# Mutational analysis of a nanobody designed against a STAS/SEC14 domain-containing protein

The target is a STAS/SEC14 domain-containing protein from Nostocales.

Target sequence: MYKVEAQVDTKQLLQAVEQMPQPDFETFVIQVLKLRAQRQVQSLSLSESELILKIKQSIPDDIQQQFNELIEKQRSMALTDAEHARLIQLTDQIEDLDAKRIEYLAQLAQLKQKSLVEVMQDLSIHPPACV

Starting nanobody, numbered sequentially like the target: QVQLVETGGGLVQAGGSLRLSCAASGSTDTTFSMGWFRQAPGKEREFVATIRWRSGYTYYADSVKGRFTISRDNGKNMVYLQMHSLKPEDTAIYYCAAALRPAWGGDDEYDYWGQGTQVTVSS

The two are predicted to dock like this:
Amino acid sequence: MYKVEAQVDTKQLLQAVEQMPQPDFETFVIQVLKLRAQRQVQSLSLSESELILKIKQSIPDDIQQQFNELIEKQRSMALTDAEHARLIQLTDQIEDLDAKRIEYLAQLAQLKQKSLVEVMQDLSIHPPACV
Amino acid sequence: QVQLVETGGGLVQAGGSLRLSCAASGSTDTTFSMGWFRQAPGKEREFVATIRWRSGYTYYADSVKGRFTISRDNGKNMVYLQMHSLKPEDTAIYYCAAALRPAWGGDDEYDYWGQGTQVTVSS
């Protein structure tokens, strides 16, 4: 058997995706999120109400409070090197929680057989329309 | 502290294209989301597009979906708004904004703002 494989790392793939025309890019992103959500549904199932609760949850208060305190120190130029490292750690934690929220949105979209955008509109996650 | 400077605005004919740039400087390590907003004369500022700084996930207002693309270059601390199929209704001052939280389209979610760049679309 005769095979030829091309190696594409994630950085190269992202660069190519960024150059896509707008309609192709939005379609690609939605397809990737749906695929990821499909894998999540197959391995772990949450009800619609459980997904909505998780999507609407805020960042844990202790994480948010520590982050806000260090941001205030950064504004006043009082941040130590150790505190800067801690601020970066908190930023990573918040990004992980946000990524999970987006995954729950994708799971809800698949459950309701809607687009991600339609689900976000249903939950009022985008800006108020015209009011 | 994050400073944002928009460039690339100008006058363009309807149906034309324009690319806005936003240069971010300062403490960008804690920026979660970058967004574009716009304000037409006599109207309230409205959301246009947002991007998660690290993941690259994007979200758009319905009025620009399919015509505008937000992107970023983390190596250059740049955010772009590529605008195609421009309409006179797109005439506005466009603002770049940065959020210290995972943000969507609420302008109260954004902590730092640029001075704005004028986009004028002639008929």
């Amino acid at each position: 058997m005769y095979k030829v494989e091309a190696q594409v790392d994630t950085k190269q793939l992202l660069q190519a995706v960024e150059q896509m025309p707008q309609p192709d890019f939005e379609t690609f992103v939605i397809q990737v999120l749906k695929l990821r959500a499909q894998r999540q549904v197959q391995s772990l199932s949450l009800s619609e109400s459980e997904l909505i609760l998780k999507i609407k949850q805020s960042i844990p208060d202790d994480i948010q409070q520590q982050f806000n305190e260090l941001i205030e120190k950064q504004r006043s130029m009082a941040l130590t090197d150790a505190e800067h490292a801690r601020l970066i750690q908190l930023t990573d934690q918040i990004e992980d929680l946000d990524a999970k929220r987006i995954e729950y949105l994708a799971q809800l979209a698949q459950l309701k057989q809607k687009s991600l955008v339609e689900v976000m509109q249903d939950l009022s996650i985008h800006p108020p329309a015209c009011v | 502290q994050v400073q944002l400077v928009e460039t690339g605005g100008g006058l363009v004919q309807a149906g034309g294209s324009l690319r806005l740039s936003c240069a971010a400087s300062g403490s960008t390590d804690t920026t979660f989301s970058m967004g574009w907003f716009r304000q037409a004369p006599g109207k309230e500022r409205e959301f246009v597009a947002t991007i998660r700084w690290r993941s690259g996930y994007t979200y758009y207002a319905d009025s620009v979906k399919g015509r505008f693309t937000i992107s970023r270059d983390n190596g250059k601390n740049m955010v772009y708004l590529q605008m195609h199929s421009l309409k006179p209704e797109d005439t506005a001052i466009y603002y770049c904004a940065a959020a210290l939280r995972p943000a969507w389209g609420g302008d109260d979610e954004y902590d730092y703002w640029g001075q704005g760049t004028q986009v004028t679309v002639s008929s």

All structures and binding effects described here, however plausible, are computed rather than measured.

Candidate 1. The mutation Arg54His alters CDR2 of the starting nanobody, which serves as the first baseline. Arg54 forms salt bridges with target Asp92 and Glu95 and also lies against Glu95. The predicted effect is negative, and the baseline stands. The model cannot place the variant reliably. Histidine is shorter than arginine and mostly uncharged at neutral pH, so it is probably a poor partner for these carboxylates.

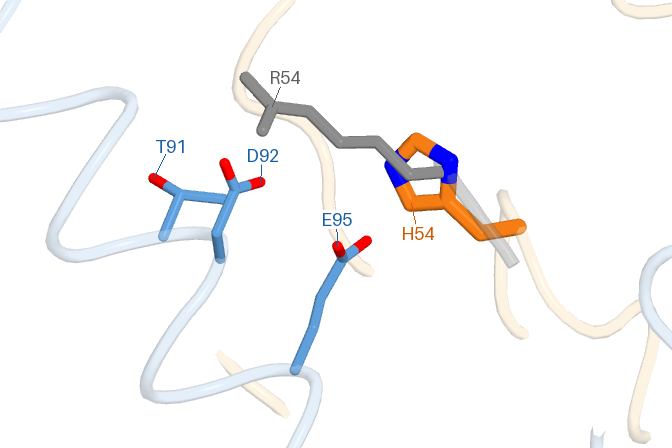
Arg54His near target Thr91, Asp92 and Glu95, with the old side chain in gray, the new one in orange and target residues in blue. These views use one predicted model apiece and draw its polar contacts as dashes; the discussion ignores those that don't recur across predictions.

Candidate 2. Arg54Ile replaces the same salt-bridging arginine, while Leu100Phe enlarges a CDR3 residue that rests on target Ile71. Predicted affinity falls sharply, and neither mutation is kept. No dependable binding geometry emerges. A hydrocarbon side chain facing acidic residues is a plausible cause, although a contribution from Phe100 cannot be excluded.

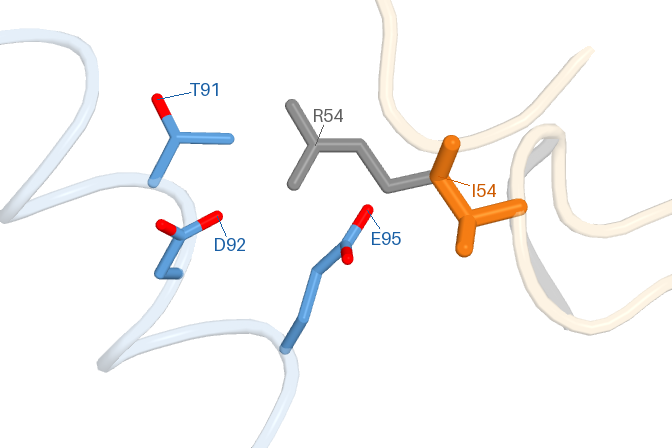
Arg54Ile overlaid on the baseline pose, with target Thr91, Asp92 and Glu95.

Candidate 3. Thr31Arg, Arg52Val and Tyr59Thr are introduced together. In the baseline, nanobody Thr31 grazes target Glu95, Arg52 lies against Asp98 and forms a salt bridge with it, and Tyr59 contacts Met120. The combination is predicted to be severely damaging and is discarded. Its position on the target is uncertain. Valine cannot pair with Asp98 and threonine offers less surface than tyrosine, but the share of each mutation is unknown.

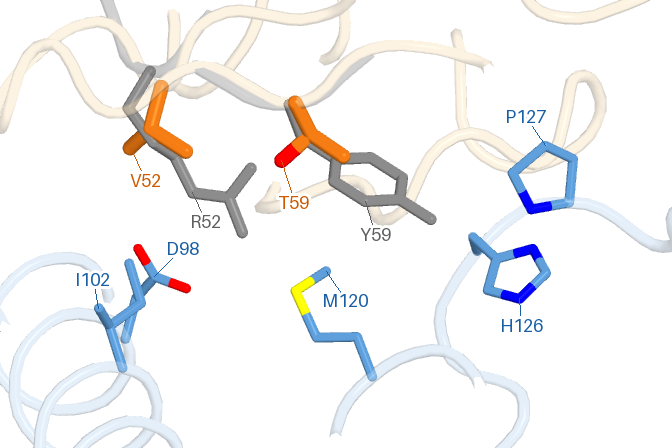
Tyr59Thr and Arg52Val overlaid on the baseline pose, with target residues including Asp98, Ile102 and Met120.

Candidate 4. Tyr57Phe, Tyr59Ile and Leu100Phe change side chains that contact target Ile102, Met120 and Ile71, respectively. The set is predicted to be tolerated, with no clear gain, so the baseline is unchanged. The nanobody shifts on the target. Phe57 retains Ile102 and adds Leu116, Ile59 retains Met120, and Phe100 leaves Ile71 and only brushes Phe67 and Arg75. The CDR2 region appears to accept other sizeable hydrophobic groups, though gains and losses may cancel. That Phe100 is accommodated here also points to Arg54Ile as the likelier problem in candidate 2.

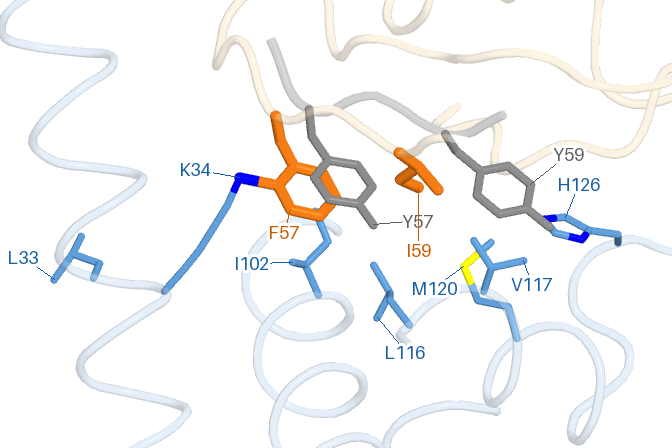
Tyr57Phe and Tyr59Ile, with target residues including Ile102, Leu116, Val117 and Met120.

Candidate 5. Arg54Pro puts proline in place of the nanobody arginine that pairs with target Asp92 and Glu95. This candidate underperforms in silico by a wide margin and is dropped. The calculation yields no trustworthy complex. Proline removes the positive charge, as the earlier replacements largely or wholly do, and its restricted backbone may also distort CDR2.

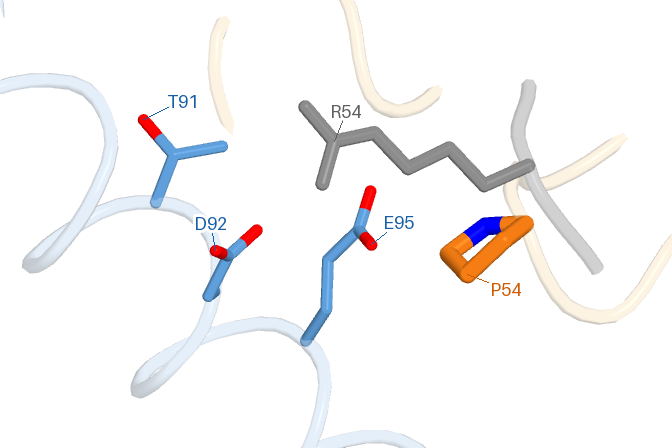
Arg54Pro overlaid on the baseline pose, with target Thr91, Asp92 and Glu95.

Candidate 6. Ser27Tyr and Phe32Ile both lie in CDR1. Ser27 makes marginal contact with target Gln74, whereas Phe32 sits against Phe67, Thr91, Ile94 and Glu95. Predicted affinity rises, and this candidate becomes the baseline. The binding orientation adjusts, with Tyr27 settling against Gln74 and Ile32 keeping Thr91, Ile94 and Glu95 but giving up Phe67. The tyrosine may supply surface that serine lacks, and the smaller isoleucine may fit more easily against the target helix. Neither effect is isolated.

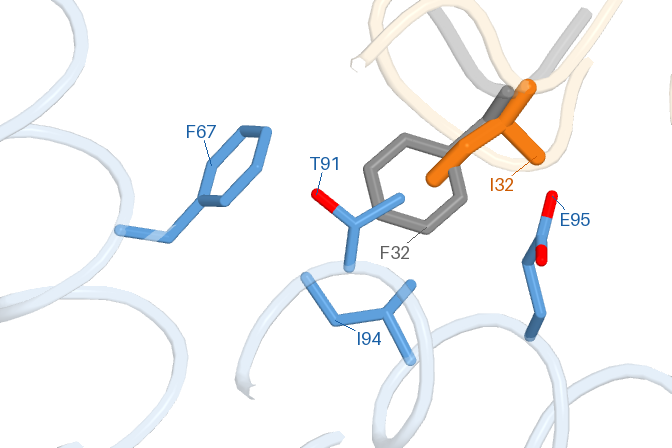
Phe32Ile, with target Phe67, Thr91, Ile94 and Glu95.

Candidate 7. Ile32Lys places a positive charge at the CDR1 position that contacts target Thr91, Ile94 and Glu95. The predicted effect is strongly negative, and Ile32 stays. The variant has no well-defined placement. Although Glu95 is nearby, this position probably meets mainly nonpolar atoms, including those of Ile94, and shielding a lysine charge from water there would be costly.

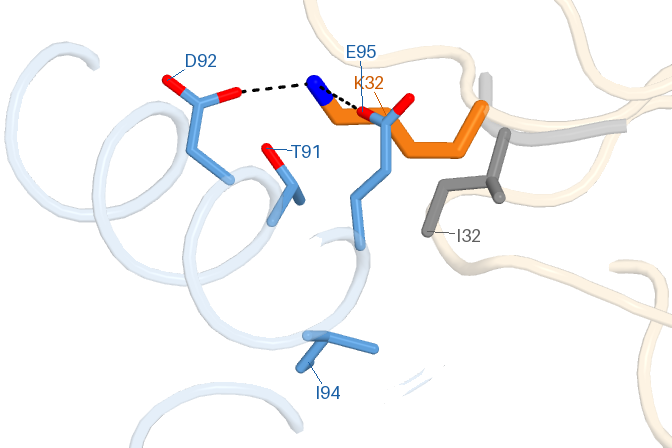
Ile32Lys, with target Thr91, Asp92, Ile94 and Glu95.

Candidate 8. Arg54Lys exchanges one basic residue for another at the nanobody position that forms salt bridges with target Asp92 and Glu95. The mutation is predicted to be advantageous and joins the baseline. Lys54 still lies along Glu95, but its salt bridges are to Asp92 and Asp96. Together with the histidine and proline results, this suggests that the site needs a positive charge on a long side chain, and that the compact amino group of lysine fits among these acids better than the guanidinium of arginine.

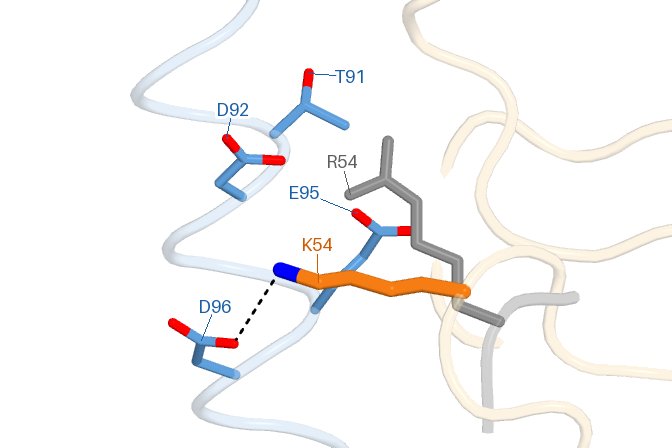
Arg54Lys, with target Thr91, Asp92, Glu95 and Asp96.

Candidate 9. Tyr27Ser and Lys54Arg restore starting residues, and Trp104Gly removes a CDR3 side chain. In the baseline, Tyr27 contacts target Gln74, Lys54 pairs with Asp92 and Asp96, and Trp104 covers Ile102, Leu116, Met120 and Pro128. Predicted affinity falls steeply, so all three mutations are rejected. The model finds no convincing arrangement of the complex. Because Ser27 and Arg54 both occur in the starting nanobody, which does adopt a defined pose, loss of the tryptophan's broad hydrophobic contact is the leading explanation, though it is not tested alone.

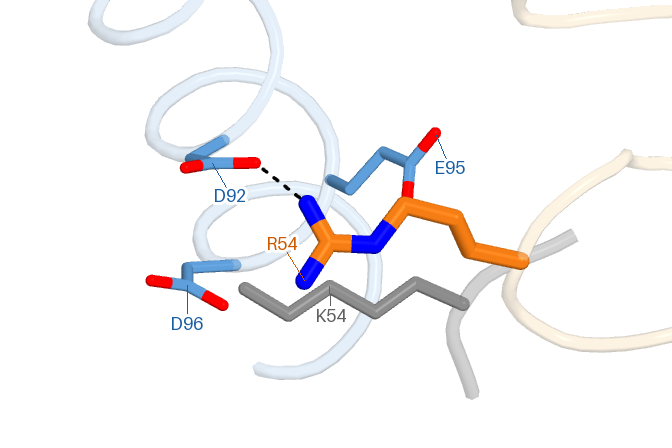
Lys54Arg, with target Asp92, Glu95 and Asp96.

Candidate 10. Tyr57Asn substitutes a small amide for the CDR2 ring that rests on target Ile102. It is predicted to be highly damaging, and the baseline keeps Tyr57. Asn57 scarcely reaches Ile102 and the nanobody moves, which also separates its Thr30 from target Ile71 and its Tyr59 from target Val117. Since phenylalanine is accommodated in candidate 4, the ring probably matters more than the hydroxyl, and it may help to orient the whole nanobody.

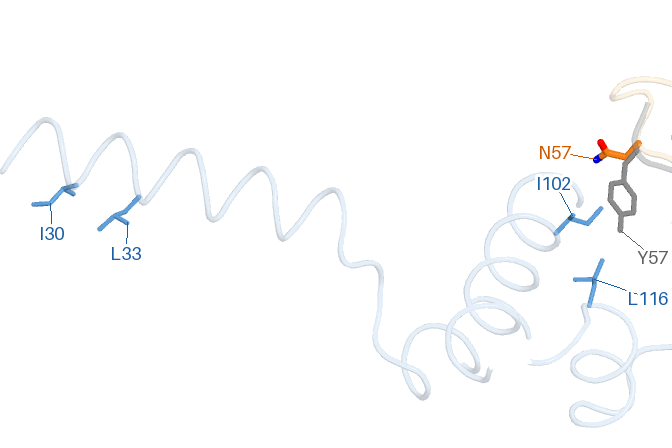
Tyr57Asn, with target Ile30, Leu33, Ile102 and Leu116.

Candidate 11. Asp29Phe and Thr31Leu in CDR1 are combined with Leu100Val in CDR3. Beforehand, Asp29 lies against target Ile88, Thr31 grazes Glu95, and Leu100 contacts Phe67 and Ile71. The candidate outperforms the baseline in silico and replaces it. Phe29 contacts both His84 and Ile88, while Leu31 remains peripheral and Val100 keeps the partners of the leucine. Elsewhere in the nanobody, Tyr27 gains packing and a hydrogen bond with target His84, and Gln1 hydrogen-bonds to the backbone of target Arg75. An aromatic ring should suit Ile88 better than a carboxylate does, but the gain can be assigned only to the set.

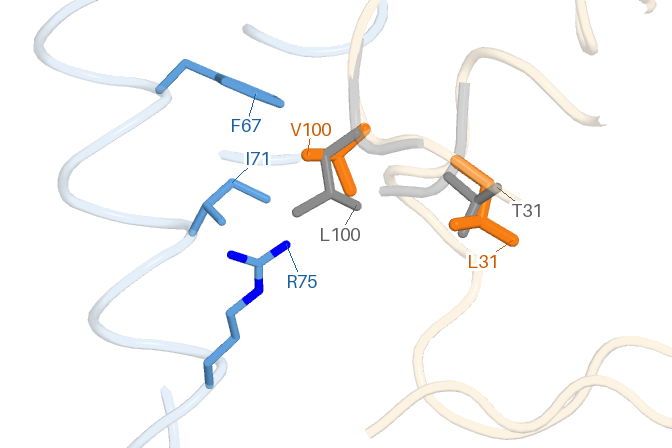
Leu100Val and Thr31Leu, with target Phe67, Ile71 and Arg75.

Candidate 12. The mutations are Lys54Leu, Gly56Asp and Tyr112Ser. In the current baseline, Lys54 lies against target Glu95, makes a backbone hydrogen bond with it and forms a salt bridge with Asp96. Nanobody Gly56 has no persistent partner, and Tyr112 hydrogen-bonds to target Arg75. The predicted effect is markedly negative, and none is carried forward. The binding mode is unresolved. CDR2 loses a positive charge and gains a negative one near an acidic surface, and serine is probably too short to reach Arg75, so any of the three could contribute.

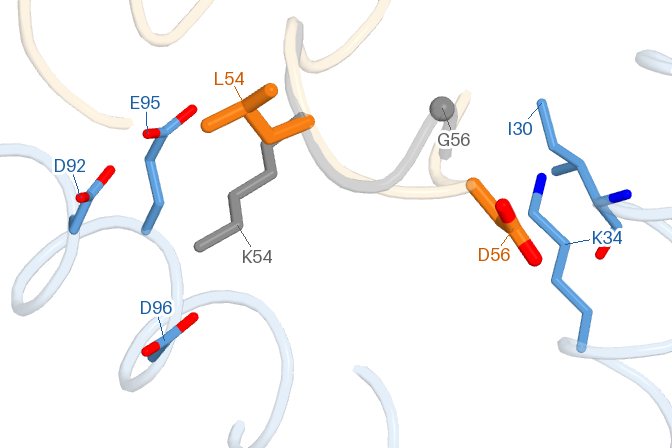
Lys54Leu and Gly56Asp overlaid on the baseline pose, with target residues including Asp92, Glu95 and Asp96.

Candidate 13. Phe29Leu changes the nanobody residue lying on target His84 and Ile88, and Lys54Arg changes the one engaging Glu95 and Asp96. Predicted affinity falls, and the baseline is retained. In a shifted pose, Leu29 keeps Ile88 but loses His84, while Arg54 returns to salt bridges with Asp92 and Glu95 in place of Asp96. The result agrees with the preference for lysine in candidate 8, and the smaller side chain at position 29 may add to the loss.

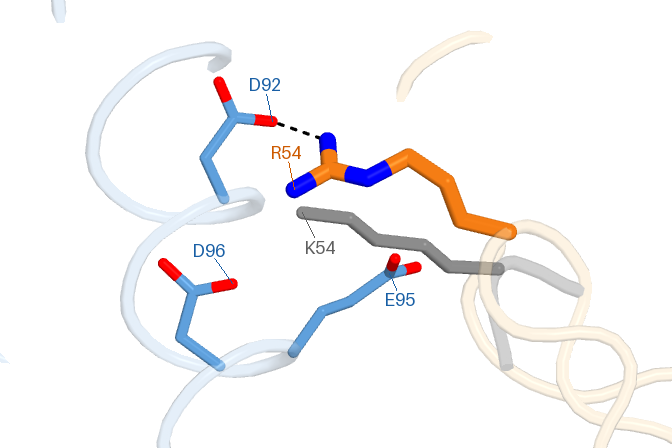
Lys54Arg, with target Asp92, Glu95 and Asp96.

Candidate 14. Pro102Tyr introduces an aromatic side chain where the CDR3 proline contacts target Ile94 and Asp98. The variant underperforms badly in silico and is not adopted. It cannot be positioned with confidence. Tyrosine may be too large for the space against this helix, and removing proline may loosen the loop that presents nanobody Trp104.

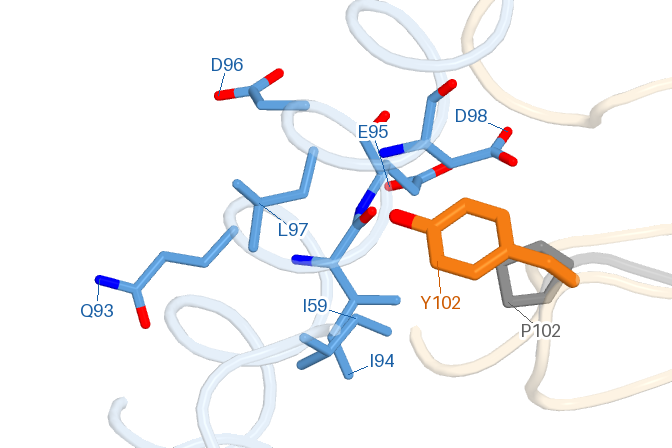
Pro102Tyr overlaid on the baseline pose, with target residues including Ile94, Glu95 and Asp98.

Candidate 15. Tyr27Ser is paired with Ile32Tyr. Nanobody Tyr27 contacts target Gln74, His84 and Leu87 and hydrogen-bonds to His84, while Ile32 sits on Thr91, Ile94 and Glu95. The pair is predicted to be very damaging, leaving the baseline in place. No reliable complex is obtained. Serine would forfeit most of the tyrosine's contacts. However, the starting nanobody accommodates Ser27 with Phe32, so the added hydroxyl of Tyr32 may also be unfavorable in a largely nonpolar site.

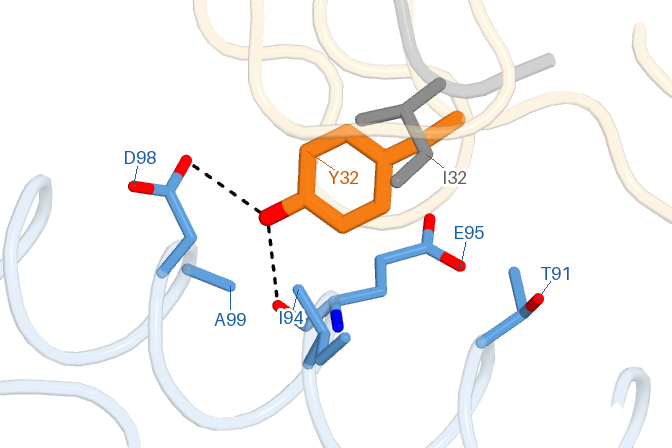
Ile32Tyr, with target Thr91, Ile94, Glu95, Asp98 and Ala99.

The best design overall is candidate 11, which carries Ser27Tyr, Asp29Phe, Thr31Leu, Phe32Ile, Arg54Lys and Leu100Val. It far outperforms the starting nanobody in silico, and its interface is modelled with confidence.

Final sequence: QVQLVETGGGLVQAGGSLRLSCAASGYTFTLISMGWFRQAPGKEREFVATIRWKSGYTYYADSVKGRFTISRDNGKNMVYLQMHSLKPEDTAIYYCAAAVRPAWGGDDEYDYWGQGTQVTVSS

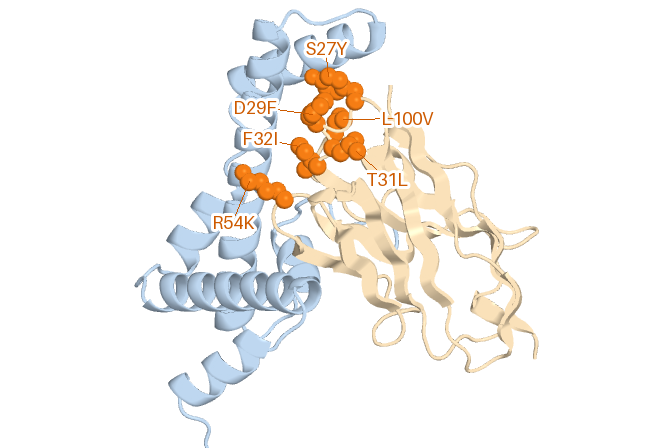
The final complex, with the target in pale blue, the nanobody in pale orange and side chains that differ from the start as orange spheres.

On this mostly helical site, the predictions favor hydrophobic coverage combined with well-placed charges. In CDR1, they favor aromatic residues at positions 27 and 29 over the target surface formed by Gln74, His84, Leu87 and Ile88, with Thr30 on Ile71 and Leu87. Position 32 suits a nonpolar residue such as isoleucine against Thr91 and Ile94. In CDR2, lysine is preferred at position 54 for target Glu95 and Asp96, Arg52 pairs with Asp98, and position 57 suits an aromatic ring on Ile102. Tyr59 contacts target Val117 and Pro128, though this position appears to accept isoleucine as well.

In CDR3, the favored design has compact residues at positions 100 and 102, with valine on target Phe67 and Ile71 and proline on Ile94 and Asp98, while the large Trp104 covers Leu116, Met120 and Pro128. Target Arg75 takes a salt bridge from nanobody Asp111 and hydrogen bonds from Tyr112 and Gln1. Single mutations argue against losing the positive charge at nanobody position 54, placing lysine at 32, using a small polar residue at 57 or replacing Pro102 with a bulky ring. Combined mutations suggest, less directly, that stripping the side chains of Tyr27, Arg52 or Trp104 is also best avoided.